Engineer: The target is the core-binding (CB) domain of a bacterial protein: MNERTLKEYHLEWEDFNIYAKHILNKNIKEIEEEDIILYSEVLELMGFSKRSIRTKLTRIRNIMKEQRS

The starting antibody Fv, with each chain numbered sequentially, is: VH: EVQLLESGPGLVKPSQTLSLTCTVSGGSITGRREAWSWIRQHPGKGLEWIGYITYKGSTKYNPSLKSRVAMSVDTSKNQFSLTLSSVTAADTAVYYCARNELLLLSFDIWGQGTLVTVSS VL: DIQMTQSPSSLSASVGDRVTIACRASQSILSVLNWYQQKPGKAPKLLIYAASNLQSGVPSRFSGSGSGTDFTLTISSVRPEDFATYFCQQASFSPPTFGQGTKVDIK

Modelled complex:
Amino acid sequence: MNERTLKEYHLEWEDFNIYAKHILNKNIKEIEEEDIILYSEVLELMGFSKRSIRTKLTRIRNIMKEQRS
Amino acid sequence: EVQLLESGPGLVKPSQTLSLTCTVSGGSITGRREAWSWIRQHPGKGLEWIGYITYKGSTKYNPSLKSRVAMSVDTSKNQFSLTLSSVTAADTAVYYCARNELLLLSFDIWGQGTLVTVSS
Amino acid sequence: DIQMTQSPSSLSASVGDRVTIACRASQSILSVLNWYQQKPGKAPKLLIYAASNLQSGVPSRFSGSGSGTDFTLTISSVRPEDFATYFCQQASFSPPTFGQGTKVDIK
Repeated sequence: MNERTLKEYHLEWEDFNIYAKHILNKNIKEIEEEDIILYSEVLELMGFSKRSIRTKLTRIRNIMKEQRS
Repeated sequence: EVQLLESGPGLVKPSQTLSLTCTVSGGSITGRREAWSWIRQHPGKGLEWIGYITYKGSTKYNPSLKSRVAMSVDTSKNQFSLTLSSVTAADTAVYYCARNELLLLSFDIWGQGTLVTVSS
Repeated sequence: DIQMTQSPSSLSASVGDRVTIACRASQSILSVLNWYQQKPGKAPKLLIYAASNLQSGVPSRFSGSGSGTDFTLTISSVRPEDFATYFCQQASFSPPTFGQGTKVDIK
């Protein structure tokens, strides 16, 4: 994984945390799958393709799984 | 401090194209968390969202207007623009540009607005 | 489109009164409901986002509540600078839509 891809990964996680805090008013441990699916609509507003959205949501899910273990 | 300012003709004849430009100052139009919207306010009526554009050129338009609307962005001038074709008296309104904070789903900064009158 | 209906359309209040404005969505919009203040000849100003979050620089006498279809803006003790028109706006579904406004006048 190159440095640019790693940096994009961290920015995507930061964006989700901003959304979770301000829109959902939830801690990361309180996030449910339906919250992640709702976030896909924000990613559509930002102009990402459906394929790119799937990749971003998968990355978020993986980080969530990591933090719960 | 980010500020938005609308510019363009205040009077447009029916069937012509309305053209407006929004100039962003005090910050860059190239934010990844932001989109740049046009919103209008009809006399005696409420606010209507027209559409947005991102700095990469991605657009989304209100379905009620999408056949007549086009938006563009010029990042070198820190500007974004609106065209609305085939105008009628029903398009008379105050036109605002506004910044969307996409992660907060809100319009957090507005221009002062410019009145556009459609009249013969 | 989601229709947003505000009530009342107008009201009169004295300085110091508690003012409550209701906003109803035609279907559930979760909590993605914003409130704006507009004074004559001026652009709208964001007060509250996501139903209850106070925008930076907005006085604490403003508060918002609600979820689903029914939302409320409250001004706990109205001040002279609060006489304005207030709009709700949903952002849960495209296109974002606004209520028709509630004008708050001095009594």

Where does it sit?

Analyst: On a mostly helical surface. In VH, Arg32 touches target Leu11 and pairs with Asp15, Arg33 pairs with Glu14 and Asp15, and Tyr52 meets Leu45. The CDR-H3 leucines, 102 to 105, cover Asp15, Ile18, His22, Ile23, Leu45 and Met46. VL Tyr49 and Asn53 engage target His22. All structures and outcomes here are computed predictions, not measurements.

Engineer: What happens in the first round, VH T54N/VL S31T?

Analyst: VH Thr54 only grazes target Met46, and VL Ser31 has no stable contact. The pair ranks better and is carried forward. Asn54 hydrogen-bonds to the Met46 backbone, Thr31 brushes Ile23, and VH Tyr52 and Lys60 pick up target Glu44. The added polar contacts may help, but neither mutation can be credited alone.

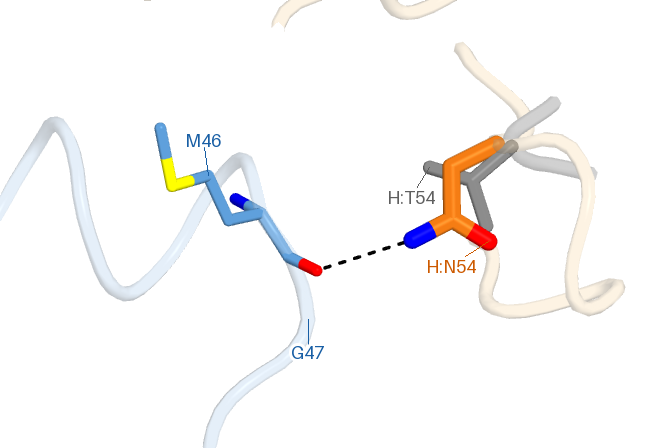
VH T54N beside target Met46 and Gly47, with the old side chain gray, the new one orange and target residues blue. In every panel, a dashed line is a polar contact in that particular model; some don't hold up in repeat predictions, and the text doesn't count them.

Engineer: And VH K56S, in CDR-H2?

Analyst: Lys56 makes no lasting target contact. The mutation ranks worse than the best design so far. Serine makes none either, but VH Arg32 leaves target Leu11 and Asp15 for Phe48, and VH Arg33 loses Glu14. Any cost seems indirect.

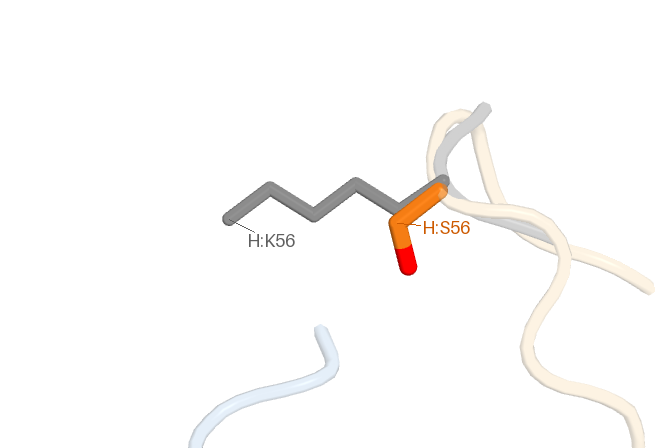
VH K56S, with the old binder laid onto the new pose and no target residue close enough to draw.

Engineer: What about VL L30R?

Analyst: This CDR-L1 leucine lies against target Glu34 and Leu38. Arginine is predicted to be beneficial and stays. It keeps the Leu38 contact, while VH Lys60 loses its salt bridge to Glu44. A positive charge may suit the acidic surroundings, although Arg30 forms no salt bridge.

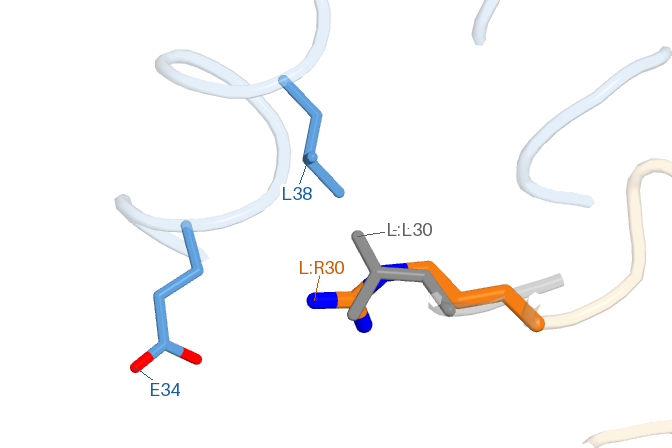
VL L30R with target Glu34 and Leu38.

Engineer: How does VH R32F fare?

Analyst: Arg32, in CDR-H1, rests on target Leu11 and pairs with Asp15. The replacement ranks better and joins the design. Phe32 settles against Met46 and Phe48 instead, and covering that hydrophobic patch probably outweighs the lost charge pair. VH Arg33 also releases Glu14, while VH Lys56 hydrogen-bonds to the Gly47 backbone.

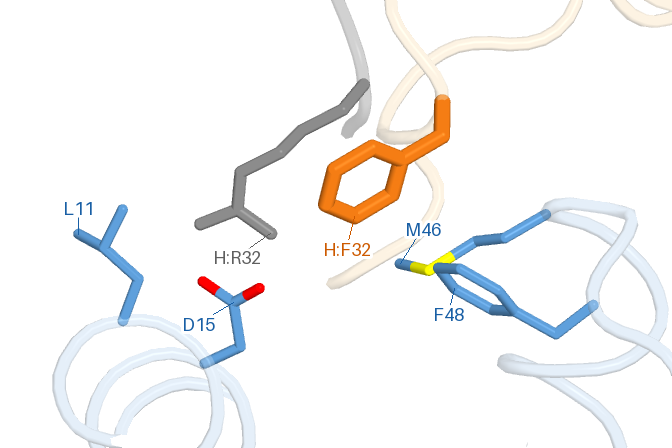
VH R32F with target Leu11, Asp15, Met46 and Phe48.

Engineer: And next door, VH R33N?

Analyst: Arg33 lies against target Asp15 and forms a salt bridge with it. Asparagine is predicted to be severely damaging, leaving no reliable placement for the antibody. Being short and neutral, it presumably cannot replace that pairing.

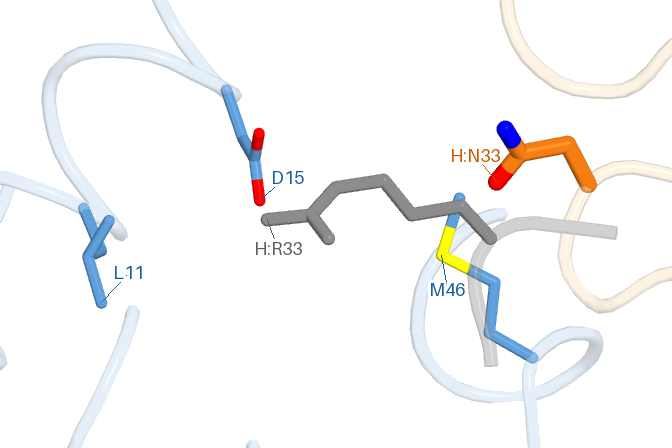
VH R33N with target Leu11, Asp15 and Met46.

Engineer: What does VL R30F do?

Analyst: Arg30 leans on target Leu38. This variant ranks far worse, and the phenylalanine finds no consistent contact. A rigid ring may be unable to reach Leu38 as the flexible arginine or branched leucine does.

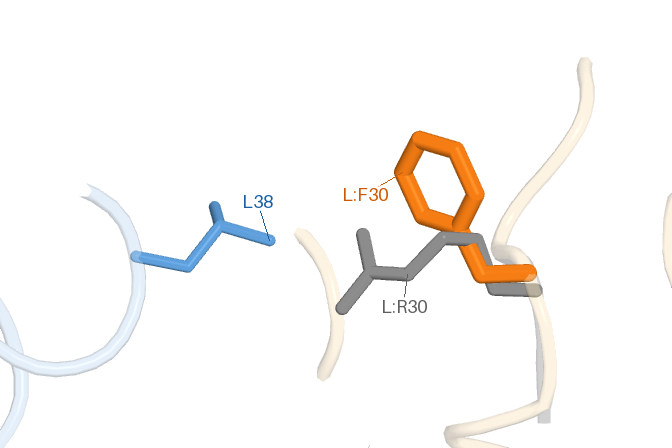
VL R30F with target Leu38.

Engineer: And VH Y52P?

Analyst: Tyr52, in CDR-H2, covers target Leu45. Proline is predicted to be strongly deleterious. It hardly reaches Leu45, and across the interface VL Arg30 loses Leu38 and VL Asn53 loses a hydrogen bond to His22. Proline removes a broad packing surface and may also distort the backbone.

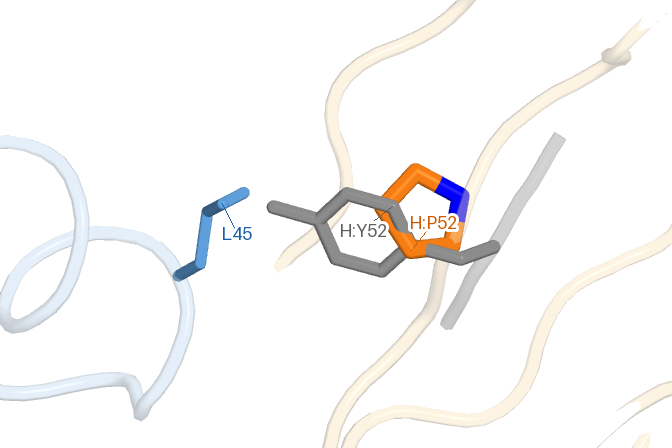
VH Y52P with target Leu45.

Engineer: What comes of VH S106K?

Analyst: Ser106, in CDR-H3, has no regular contact with the target. Lysine is predicted to be advantageous, so this becomes the best design so far. It makes no stable contact either, but VH Leu104 gains target Ile18 and Ile23, while VH Leu105 leaves Ile23 and VH Asn54 and Lys56 lose hydrogen bonds to the target backbone. The loop may sit more favorably, though the contacts give no direct explanation.

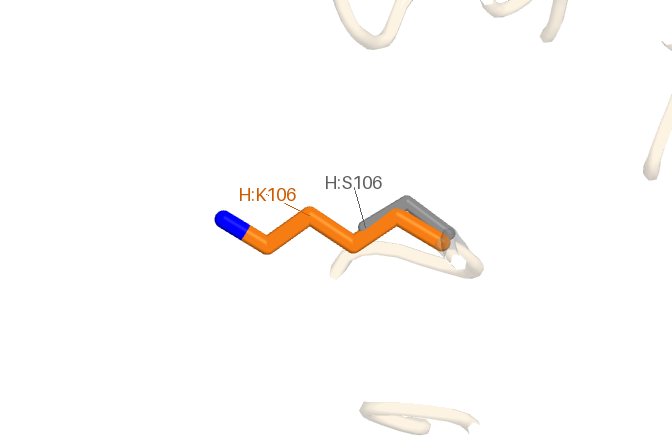
VH S106K, with no target residue close enough to draw.

Engineer: How about VH K56Y/VL T31V?

Analyst: VH Lys56 now skims target Gly47, and VL Thr31 hydrogen-bonds to the Ile23 backbone. Together the mutations rank far worse. Tyr56 only brushes Met46 and Gly47, Val31 grazes Ile23, and VL Ala50 loses its packing there. Valine has threonine's shape without its hydroxyl, so the missing bond is a plausible cause, but the tyrosine may contribute.

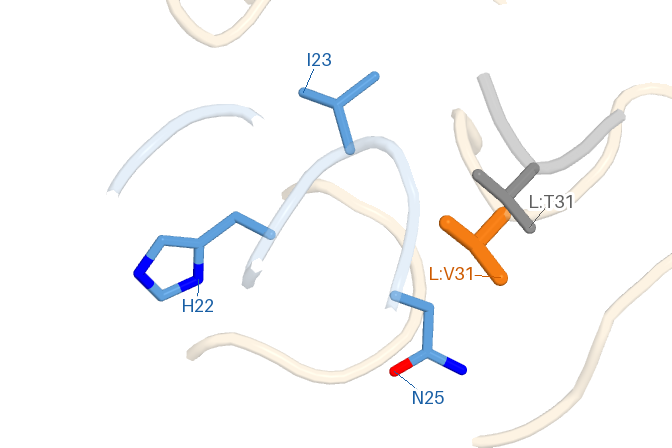
VL T31V with target His22, Ile23 and Asn25.

Engineer: And VL R30F/Y49F?

Analyst: Arg30 contacts target Leu38, and the framework residue Tyr49 lies against His22. The combination is predicted to be highly damaging. Phe49 keeps His22, but Phe30 has no firm contact, the pose shifts, and VH Phe32 loses Met46. R30F alone was already costly, so this says little about Y49F.

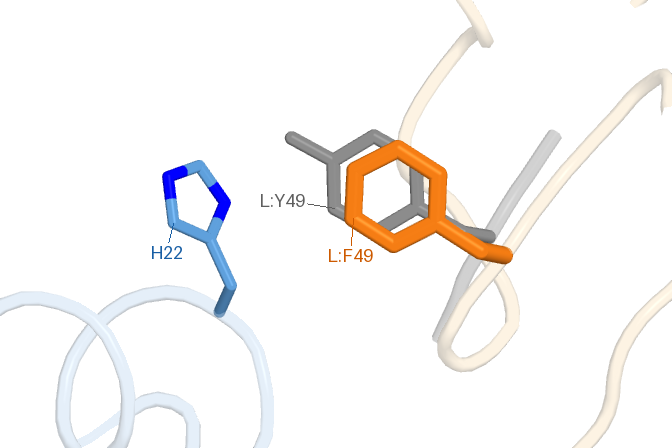
VL Y49F with target His22.

Engineer: What happens with VH R33M?

Analyst: Arg33 still pairs with target Asp15. Methionine ranks far worse, with no dependable model of the complex. It is long and flexible but neutral, which suggests that reach without charge is not enough.

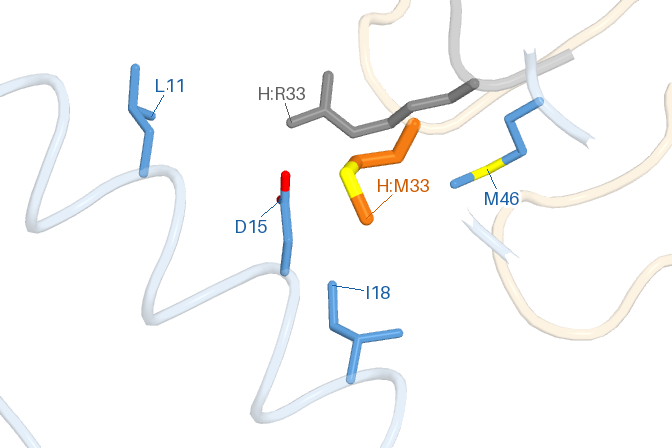
VH R33M with target Leu11, Asp15, Ile18 and Met46.

Engineer: And VH Y52F/K56S?

Analyst: Tyr52 packs against target Leu45, while Lys56 just reaches Gly47. The pair is predicted to be neutral and is not adopted. Phe52 retains Leu45, and Ser56 has no lasting contact. The ring appears to matter more than its hydroxyl. K56S alone ranked worse earlier, so either its effect depends on context or Y52F offsets it.

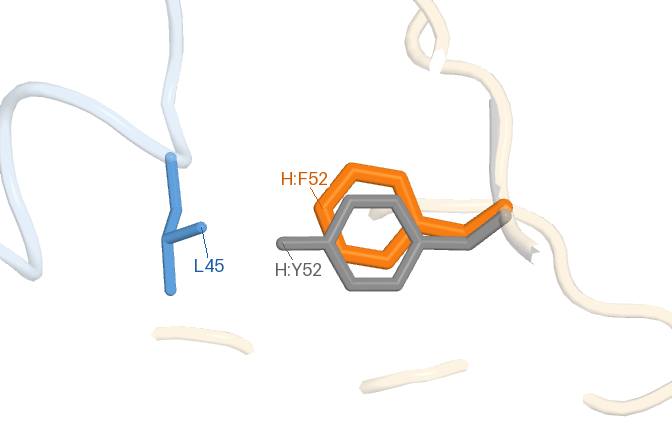
VH Y52F with target Leu45.

Engineer: What about VH N54D/L103F?

Analyst: Asn54 lightly touches target Leu45, Met46 and Gly47, while Leu103 nestles among Asp15, Ile18 and Met46. This round ranks far worse and yields no trustworthy pose. Phenylalanine might crowd the leucine's space, or aspartate might sit poorly near backbone carbonyls; the effects cannot be separated.

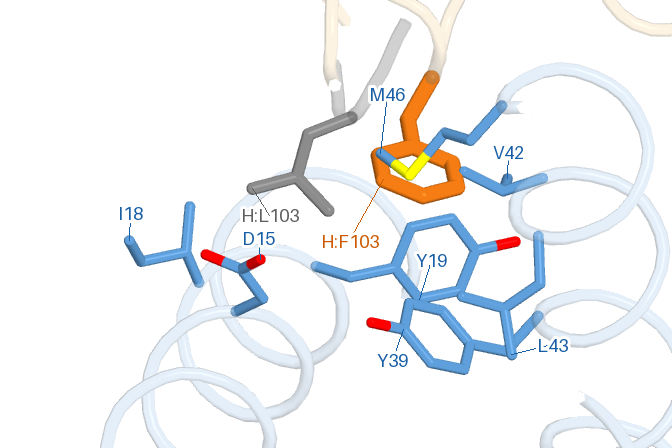
VH L103F, with the variant laid onto the earlier design's pose, among target Asp15, Ile18, Tyr19, Tyr39, Val42, Leu43 and Met46.

Engineer: How does VH F32L compare?

Analyst: Phe32 spans target Met46 and Phe48. Leucine is predicted to be strongly deleterious. It holds Phe48 but not Met46, and VL Asn53 loses its packing against His22, although VH Asn54 gains a bond to the Met46 backbone. Hydrophobicity alone seems insufficient without the broad ring.

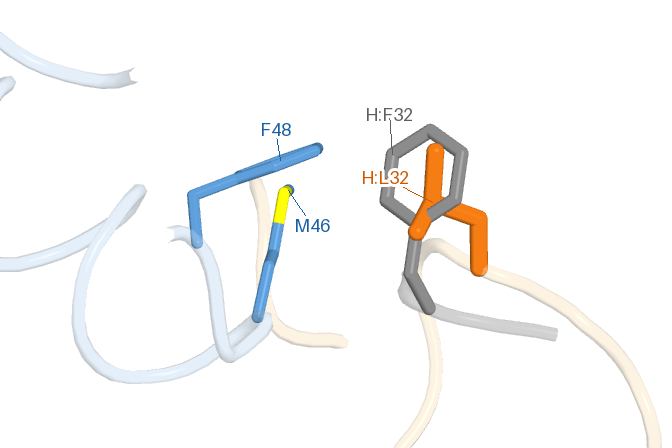
VH F32L with target Met46 and Phe48.

Engineer: And VH K56S/VL R30F?

Analyst: VH Lys56 grazes target Gly47, and VL Arg30 rests on Leu38. The variant ranks far worse, and its position on the target is uncertain. R30F is the likelier cause given its earlier effect, though K56S may add to it.

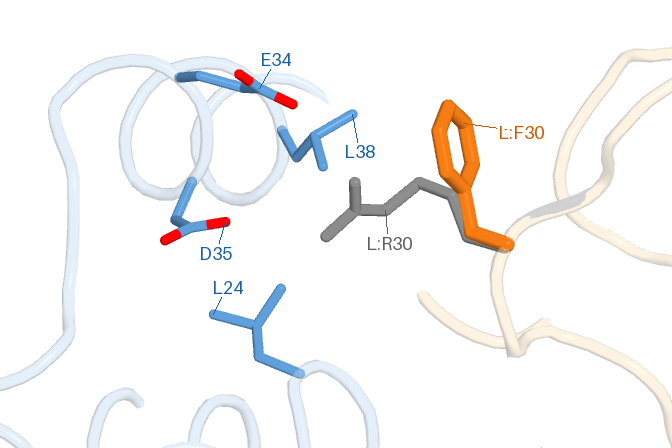
VL R30F, with the variant laid onto the earlier design's pose, near target Leu24, Glu34, Asp35 and Leu38.

Engineer: What does VL R30F do alone, now that VH Lys106 is present?

Analyst: Arg30 has the same contact with target Leu38. Again the mutation is predicted to be severely damaging. Phe30 only skims Leu38, and VH Leu104 loses Ile18. The ring seems a poor fit in either background, and it also removes a positive charge near target Glu34 and Asp35.

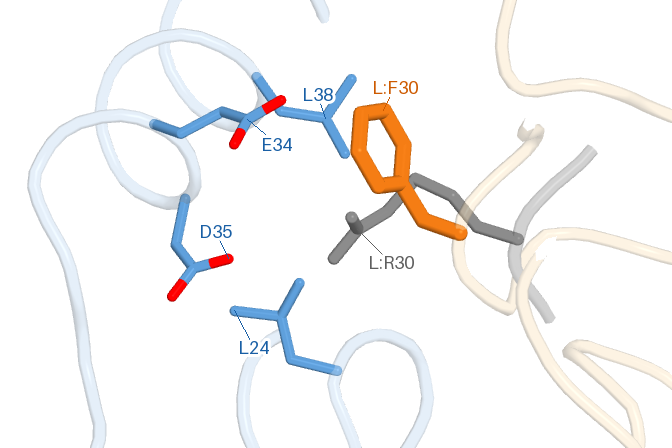
VL R30F with target Leu24, Glu34, Asp35 and Leu38.

Engineer: And VH F32H?

Analyst: Phe32 covers both Met46 and Phe48 on the target. Histidine ranks worse, though by less than leucine. It keeps only Phe48, while VH Leu104 loses Ile18 and VL Ala50 loses Ile23. A smaller, more polar ring probably replaces phenylalanine only in part.

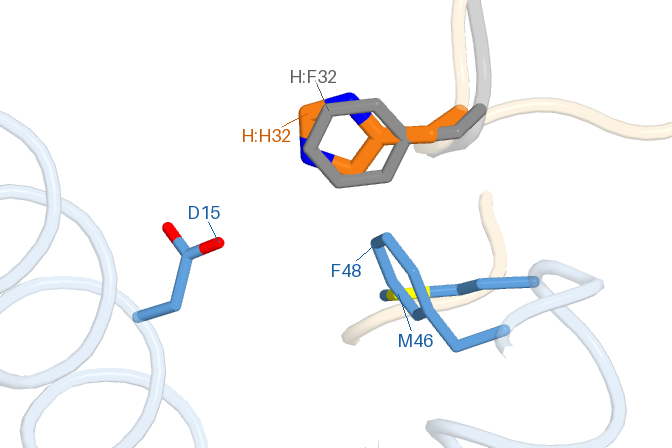
VH F32H with target Asp15, Met46 and Phe48.

Engineer: What about VH R33K?

Analyst: Arg33 supplies the salt bridge to target Asp15. Lysine is predicted to be tolerated, ranking about the same, so arginine stays. Lys33 preserves the bridge and also touches Met46. Set beside asparagine and methionine, this points to positive charge as the requirement.

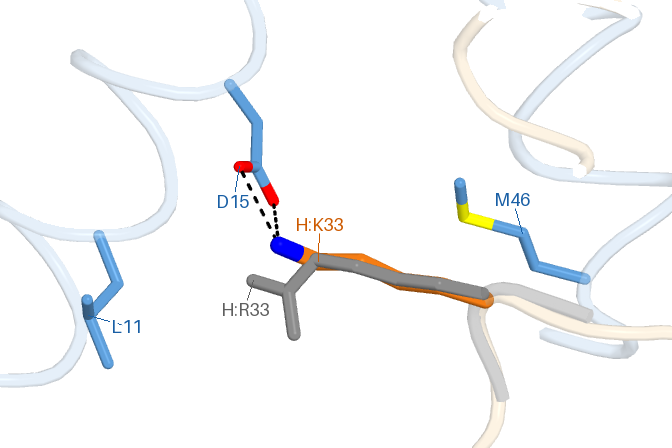
VH R33K with target Leu11, Asp15 and Met46.

Engineer: Which design comes out best overall?

Analyst: The one carrying VH R32F/T54N/S106K and VL L30R/S31T. It ranks far better than the start and has a confidently predicted interface: VH: EVQLLESGPGLVKPSQTLSLTCTVSGGSITGFREAWSWIRQHPGKGLEWIGYINYKGSTKYNPSLKSRVAMSVDTSKNQFSLTLSSVTAADTAVYYCARNELLLLKFDIWGQGTLVTVSS VL: DIQMTQSPSSLSASVGDRVTIACRASQSIRTVLNWYQQKPGKAPKLLIYAASNLQSGVPSRFSGSGSGTDFTLTISSVRPEDFATYFCQQASFSPPTFGQGTKVDIK

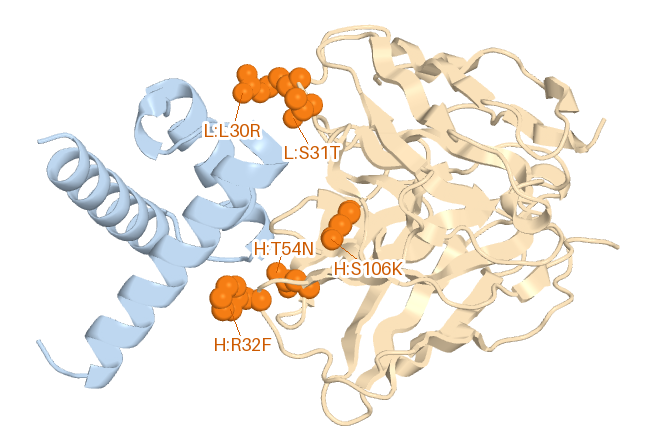
The whole final complex, with the target pale blue, the binder pale orange and side chains that differ from the start as orange spheres.

Engineer: So what does this target want from a binder?

Analyst: The predictions favor a hydrophobic center with a charged anchor. That means arginine or lysine at VH 33 for target Asp15, phenylalanine at VH 32 across Met46 and Phe48, and an aromatic ring at VH 52 on Leu45. VH leucines 102 to 104 cover the surface from Ile18 and Ile23 to Leu45 and Met46, and lysine at VH 106 seems to help indirectly.

In VL, they favor arginine at 30 beside target Leu38 and, less certainly, threonine at 31 for the Ile23 backbone. Tyr49 and Asn53 hold His22, with Ala50 against Ile23.

They disfavor neutral side chains at VH 33, leucine or histidine at VH 32, proline at VH 52 and phenylalanine at VL 30. VH N54D/L103F and VH K56Y/VL T31V are also best avoided, though the predictions judge those only as pairs.